A single arginine supplied the only positively charged side chain in this site, a patch of strands and loops where serines and asparagines lay alongside leucines, isoleucines and a valine. The target was a WGR domain-containing protein from Cyanobacteriota, and the binder was a nanobody. Every structure here was modelled, and every verdict on binding was a prediction drawn from those models, with nothing measured.

The target sequence, possibly one domain of the protein: MTSYTISQNSSQLYKNYLIVTRFARAWWWATVIDPSGIELTQGIFCHAEGQSSPREAIERAQRDIDTFDRHQGFYSSGH

The starting nanobody: EVQLQASGGGLVQPGGSLRLSCAASGITSHILLISWYRQAPGKQREVVATINGDYIIDYQDSVEGRFTISRDMAKNTVYLQMNSLKPEDTAVYFCNALLTGDGPRIYWGQGTQVTVSS

Predicted structure:
Amino acid sequence: MTSYTISQNSSQLYKNYLIVTRFARAWWWATVIDPSGIELTQGIFCHAEGQSSPREAIERAQRDIDTFDRHQGFYSSGH
Amino acid sequence: EVQLQASGGGLVQPGGSLRLSCAASGITSHILLISWYRQAPGKQREVVATINGDYIIDYQDSVEGRFTISRDMAKNTVYLQMNSLKPEDTAVYFCNALLTGDGPRIYWGQGTQVTVSS
């Protein structure tokens, strides 16, 4: 057994985004990776505060993705 | 100097099987997630399958039931067993790793070509 710390997170696909939780500095955070494999770290994905559970971190990330997709759909829809 | 090496691609007939390997070296922090992506000609890269350290696995709908991702923790190697291959699976396949450290880091391996044709 080489490292059990790799196994301390949750992950899921959400609308072809990857959401990966991690525990850091006493809080839960979510890493969001877009469908092409690029980590999203700016704007609405940038948070100053962590969450008290991995579930809450995932739910925040899902809301961020929903907002981001809405802006991407608007931007790409005809401008 | 993290390095990922994807291998095992080739030419197969429809209905055939291939096993891809993604070997990681130079790892200095913990791995949060290992993923397989593919890119077909003229298309955007897309996630195919992922596995984390708790063996939580996700598949793209189009491959679920046909592809199986697995992990050998002792070797830092992830496999993608591809069965019942179809022409639409033709693509360059890439692995990547999301690591911890002073913040998450994403590393990509070089791709391996999978071609499914009669």

All mutations were in the nanobody, and numbering ran sequentially along each chain, without an antibody scheme. At the outset, CDR1 rested on the target's Val20, CDR2 lay along its Ser11, Gln12, Leu13 and Leu18, and CDR3 reached its Val20, Ile33 and Glu39.

The first mutant combined Leu32 to Lys and Leu33 to Phe in CDR1 with Leu98 to Gln in CDR3. All three leucines had leaned on the target's Val20. Together, the mutations were expected to hurt badly, and they were dropped. The nanobody could no longer be placed reliably. Polar and bulkier side chains plausibly disrupted a hydrophobic cluster, though no single mutation could be blamed.

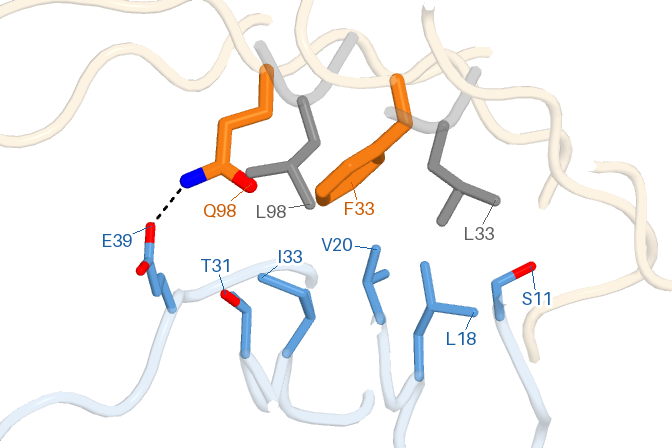
Leu33 to Phe and Leu98 to Gln, with old side chains gray, new ones orange, and target residues including Leu18, Val20 and Thr31 blue. Throughout, dashed lines are the polar contacts of just the one model drawn; the text counts only contacts that most of the models share.

His30 to Asn changed a CDR1 residue that had no lasting contact with the target. This was expected to make little difference. The asparagine found no steady partner either, and the starting design stayed in place.

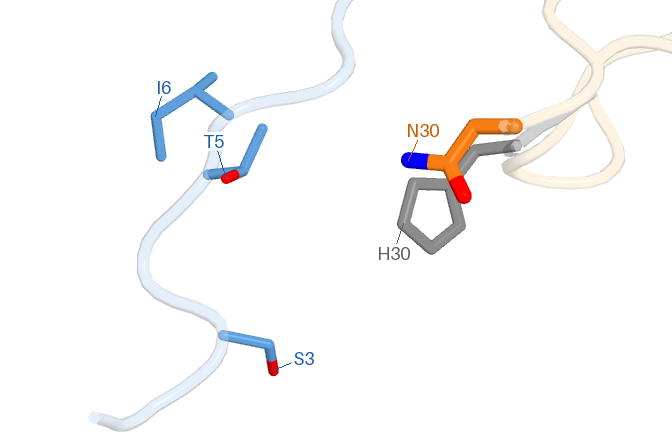
His30 to Asn, with the target's Ser3, Thr5 and Ile6.

Next came Ser35 to Asn in CDR1, with Leu98 to Glu and Ile106 to Asn in CDR3. The serine had grazed the target's Leu18, the leucine had covered its Val20, and the isoleucine had rested on its Ile33 and Glu39. The combination was expected to hurt severely and was discarded. No dependable pose emerged, but putting a charge against a valine was one likely cost.

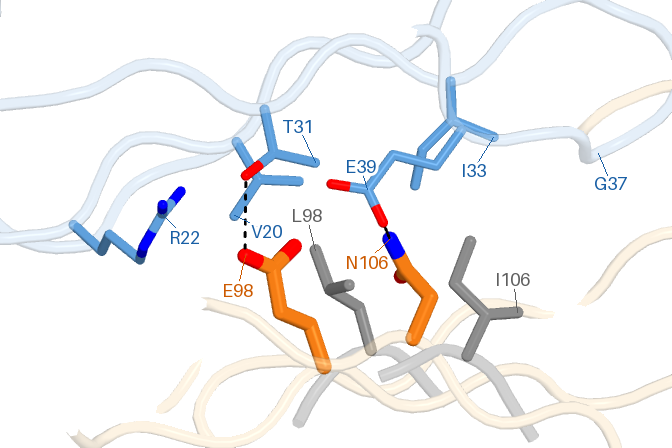
Ile106 to Asn and Leu98 to Glu, with target residues including Val20, Ile33 and Glu39.

Another mutant paired Ile31 to Gln in CDR1 with Thr50 to Gln in CDR2. The isoleucine had no steady contact, while the threonine sat against the target's Leu18. The pair was expected to hurt and was left behind. With the pose uncertain, one could only guess that a longer polar side chain fitted poorly against that leucine.

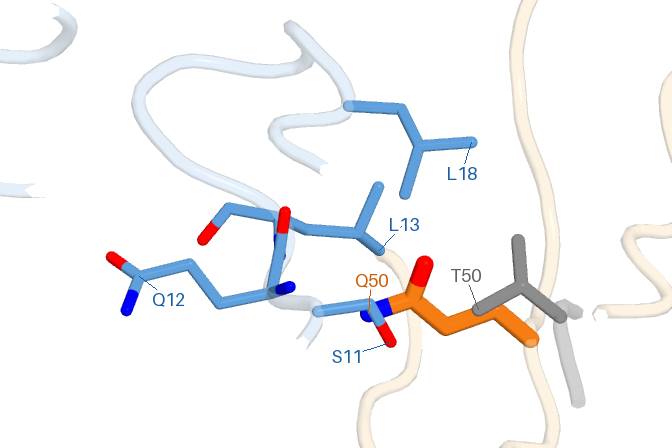
Thr50 to Gln, with the target's Ser11, Gln12, Leu13 and Leu18.

His30 to Glu returned to the CDR1 histidine that lacked a stable partner. The mutation was expected to help, and this became the best design so far. The glutamate made no steady contact in this model, so the contacts did not explain the gain. Since asparagine had changed little, the negative charge or longer reach may have mattered.

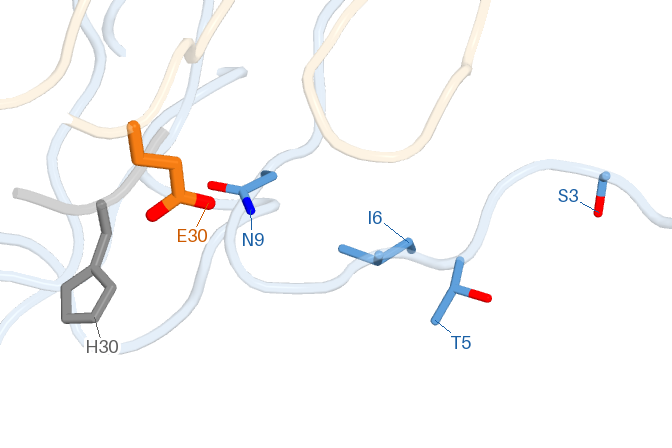
His30 to Glu, with the target's Ser3, Thr5, Ile6 and Asn9.

On that background, CDR2 received Asn52 to Asp and Asp58 to Asn. Asn52 had hydrogen bonded to the target's Ser11 and the backbone of its Asn9, while Asp58 lay against its Gln12 and Leu13. This exchange was expected to help greatly, and both mutations were carried forward.

Asp52 gave up the target's Asn9 but bonded to both the side chain and backbone of its Ser11. Asn58 kept the old packing and added a bond to that same serine. Nearby, the binder's Asp54 gained a bond to the target's Ser7, and Ile56 settled against the target's Ser10, although framework Val47 left the target's Leu18. A richer hydrogen bond network probably explained the gain, but neither mutation was tested alone.

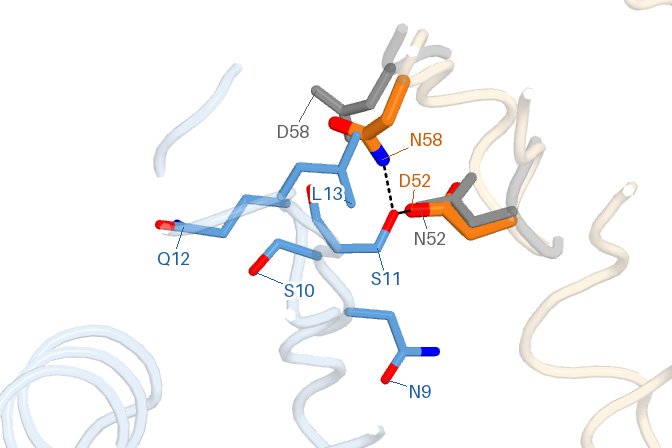
Asn52 to Asp and Asp58 to Asn, with the target's Asn9 through Leu13.

Ser35 to Tyr, Asn58 to Phe and Ile106 to Lys then altered all three CDRs. On the target, the serine had brushed Leu18, the asparagine had bonded to Ser11 beside Gln12 and Leu13, and the isoleucine had met Ile33 and Glu39. The set was expected to hurt a great deal and was rejected. There was no trustworthy pose to inspect. Phenylalanine could not have kept the side-chain hydrogen bond, and the new rings may have crowded the interface.

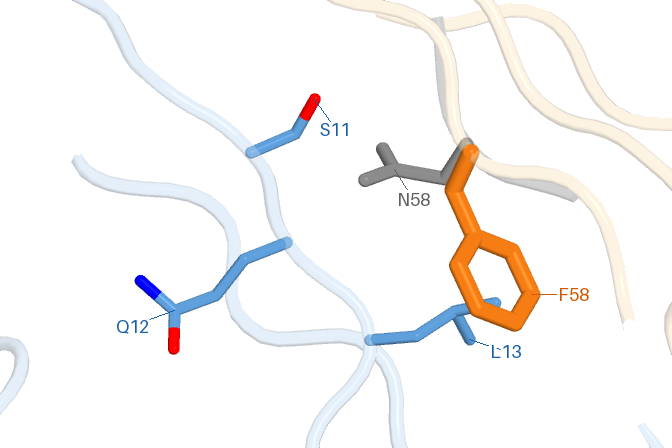
Asn58 to Phe, laid onto the earlier design's pose, with the target's Ser11, Gln12 and Leu13.

The following mutant carried Asp54 to Asn and Ile56 to Thr in CDR2, plus Thr100 to Asp in CDR3. Asp54 had bonded to the target's Ser7 and Asn9 backbone, Ile56 had touched the target's Ser10, and Thr100 had no regular partner. These mutations were expected to help, and all three joined the best design so far.

Asp100 formed a salt bridge with the site's lone arginine, Arg22. Asn54 kept only the backbone bond, and Thr56 merely skimmed the target's Ser11. The new charge pair may have outweighed the thinner CDR2 contacts, although its contribution was never isolated.

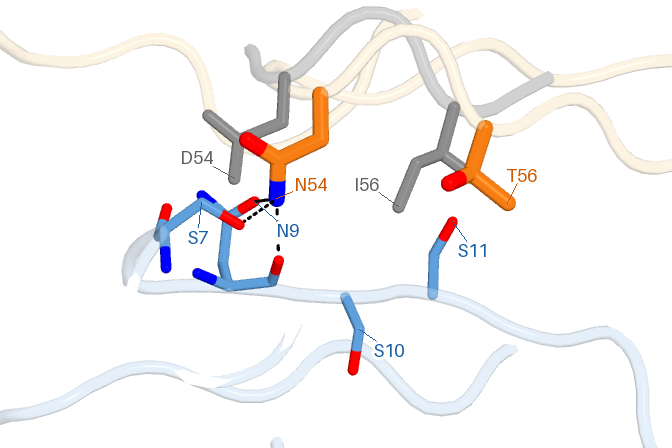
Asp54 to Asn and Ile56 to Thr, with the target's Ser7, Asn9, Ser10 and Ser11.

Ser35 to Thr added a methyl group to the CDR1 residue that just reached the target's Leu18. It was expected to hurt, so serine stayed. Threonine touched that leucine just as lightly. The binder's Leu33 and Val47 gained packing on the target's Val20 and Leu18 respectively, but Val47 lost a backbone hydrogen bond to the target's Pro35. Perhaps the branched side chain nudged the framework out of position.

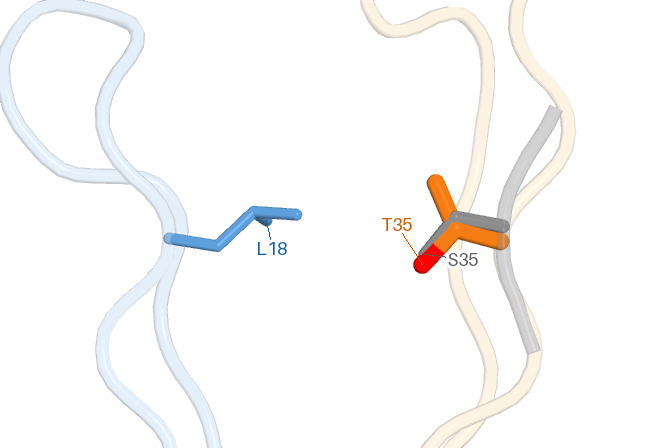
Ser35 to Thr, with the target's Leu18.

Then came Leu32 to Tyr, Asp52 to Tyr and Leu98 to Asp. On the target, the first position had contacted Asn9 and Arg22, the second had bonded to Ser11, and the third had covered Val20 and Thr31. Expected to hurt heavily, the trio was set aside. The model gave no reliable placement. Lost hydrogen bonds and a charge on a hydrophobic patch were both plausible causes.

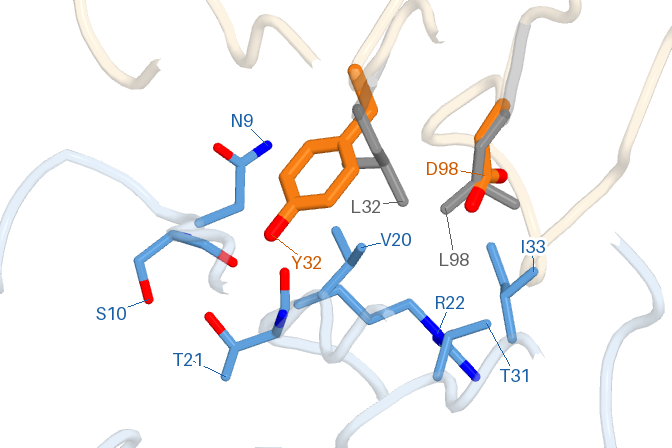
Leu32 to Tyr and Leu98 to Asp, laid onto the earlier design's pose, with target residues including Asn9, Val20, Arg22 and Thr31.

Asn58 to Arg replaced the CDR2 residue that bonded to the target's Ser11 and nestled against its Gln12 and Leu13. This mutation was expected to hurt and was not kept. Arginine reached the serine's backbone but lost the packing, suggesting that a compact amide suited this stretch of strand better than a long, charged chain.

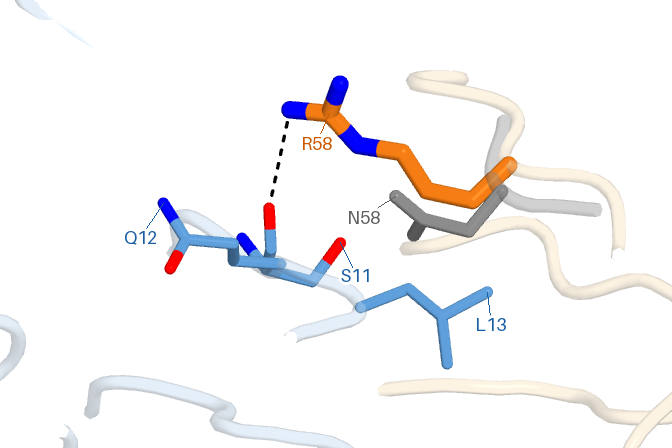
Asn58 to Arg, with the target's Ser11, Gln12 and Leu13.

Ile34 to Met in CDR1 arrived with Asn54 to Gly in CDR2. The isoleucine had no persistent target contact, and the asparagine bonded to the backbone of the target's Asn9. The pair was expected neither to help nor to hurt, leaving the best design so far unchanged. Neither new residue held on to the target, so that bond appeared dispensable.

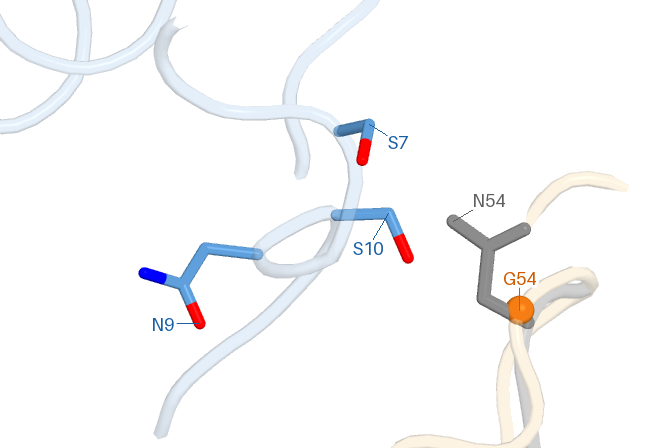
Asn54 to Gly, with the target's Ser7, Asn9 and Ser10.

Ile31 to Gly removed a CDR1 side chain that had no steady hold on the target. Binding was expected to stay about level, and isoleucine was retained. Glycine had no steady contact either, but packing shifted elsewhere. The binder's Leu33 and Val47 gained contacts, while CDR3 lost some with the target's Thr31 and Arg22. These shifts may have cancelled out.

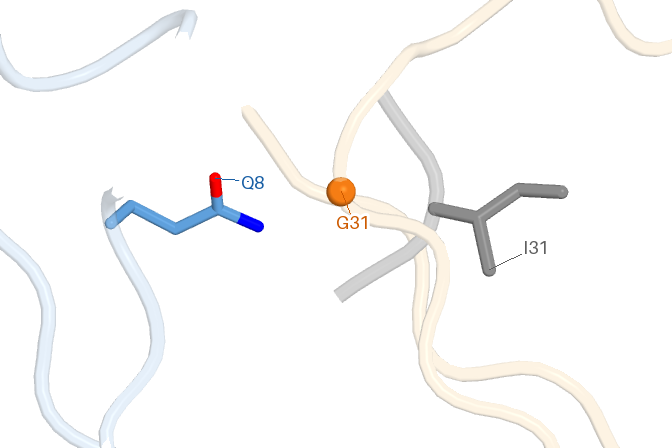
Ile31 to Gly, with the old binder laid onto the new pose and the target's Gln8 drawn.

Asn54 to Gly was also tried alone, removing the side chain bonded to the backbone of the target's Asn9. No real change was expected, and asparagine remained. Glycine made no replacement contact, which supported the idea that this bond contributed little overall.

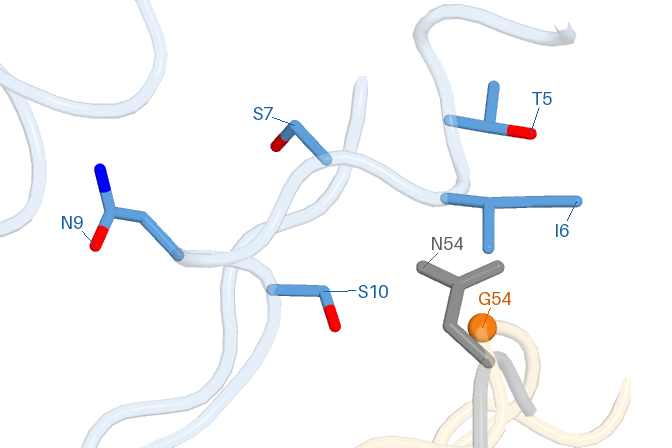
Asn54 to Gly, with target residues including Ser7, Asn9 and Ser10.

Three neighbours in CDR2 changed together: Asp52 to Phe, Gly53 to Arg and Asn54 to Ala. The aspartate had bonded to the target's Ser11, the glycine had no steady partner, and the asparagine had bonded to the target's Asn9 backbone. This mutant was expected to hurt binding sharply and went no further.

Phe52 spread over the target's Asn9, Ser10, Ser11 and Val20 without the hydrogen bonds. Arg53 only grazed that asparagine, and Ala54 held nothing. The binder's Leu33 and Leu98 also lost the target's Leu18 and Thr31, respectively. Since position 54 had tolerated glycine, suspicion fell on the lost aspartate or on replacing flexible Gly53. Broader contact apparently could not make up for those changes.

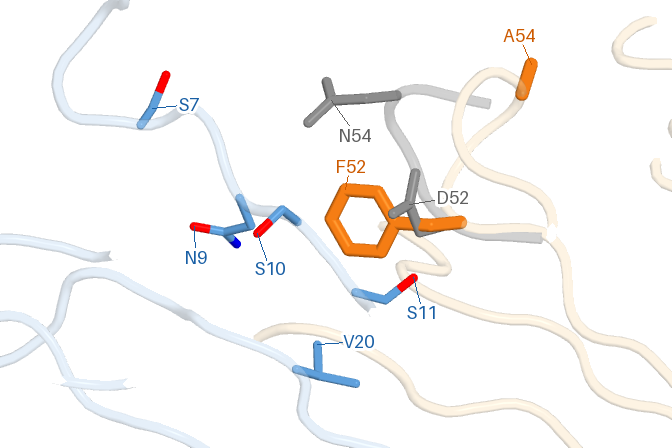
Asp52 to Phe and Asn54 to Ala, with the target's Ser7, Asn9, Ser10, Ser11 and Val20.

Ile106 to Gln put a polar side chain where CDR3 rested on the target's Ile33 and Glu39. Its expected effect was roughly neutral, and it was not adopted. Glutamine exchanged that packing for a hydrogen bond to the backbone of the target's Gly37, while the binder's Pro104 replaced Leu98 against the target's Thr31. It looked like an even trade.

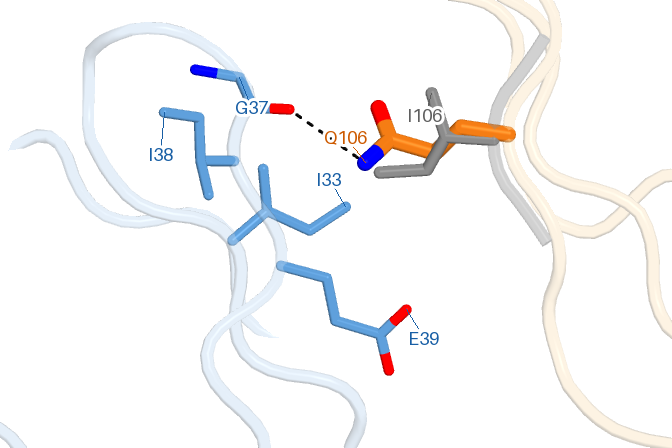
Ile106 to Gln, with the target's Ile33, Gly37, Ile38 and Glu39.

Ile31 to Gly and Ile106 to Gln were then combined, the former lacking a steady contact beforehand and the latter having met the target's Ile33 and Glu39. The pair was expected to leave binding much as it was, and neither was kept. Gly31 brushed the target's Ile6, and Gln106 again bonded to the target's Gly37 backbone, with no sign that the mutations reinforced each other.

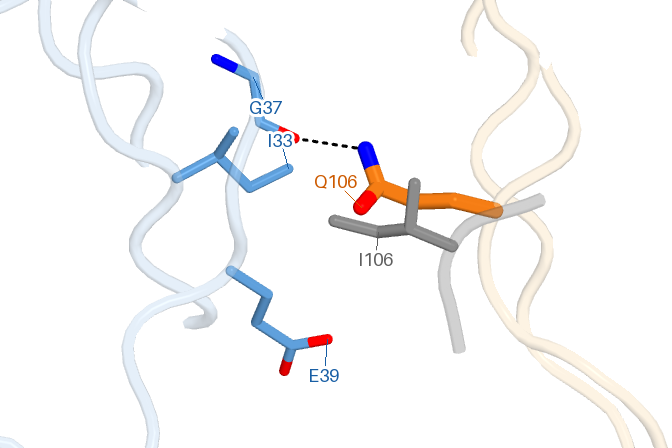
Ile106 to Gln in the double mutant, with the target's Ile33, Gly37 and Glu39.

The best design overall therefore carried His30 to Glu, Asn52 to Asp, Asp54 to Asn, Ile56 to Thr, Asp58 to Asn and Thr100 to Asp. It was predicted to bind far better than the start, and its interface was modelled with confidence.

Its sequence was: EVQLQASGGGLVQPGGSLRLSCAASGITSEILLISWYRQAPGKQREVVATIDGNYTINYQDSVEGRFTISRDMAKNTVYLQMNSLKPEDTAVYFCNALLDGDGPRIYWGQGTQVTVSS

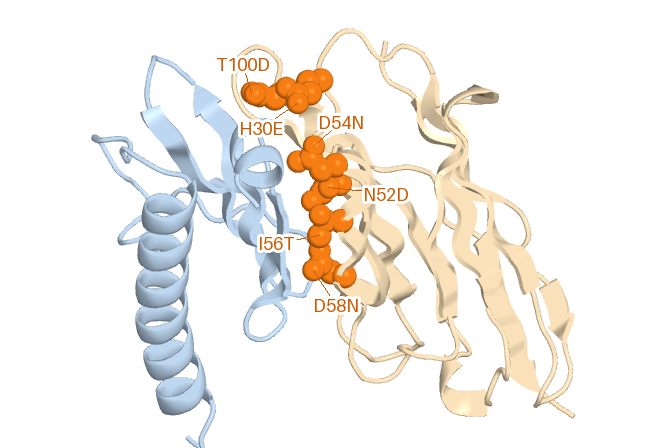
The whole final complex, with the target pale blue, the binder pale orange, and side chains that differ from the start as orange spheres.

So what did this target want? Around its Ser11, the predictions favored compact hydrogen bonding side chains, namely the binder's Asp52 and Asn58 as a pair. They also favored Glu30, which reached the target's Asn9 in the final model, and the group of mutations that placed Asp100 opposite the target's Arg22.

Hydrophobic packing accompanied those polar contacts. The binder's Leu32 lay on the target's Asn9 and Arg22, Leu33 and Thr50 on the target's Leu18, and Leu98 on the target's Val20 and Thr31. Framework residues Tyr37, Arg45, Val47 and Trp108 held the target's loop from Pro35 through Gly37, though none was mutated. Binder positions 31 and 54 tolerated glycine, and 106 accepted glutamine.

The predictions argued against enlarging the binder's Ser35 or putting arginine at 58. With less certainty, because these mutations only came in groups, they also argued against aromatic rings at 52 and 58 and polar or acidic replacements for Leu98.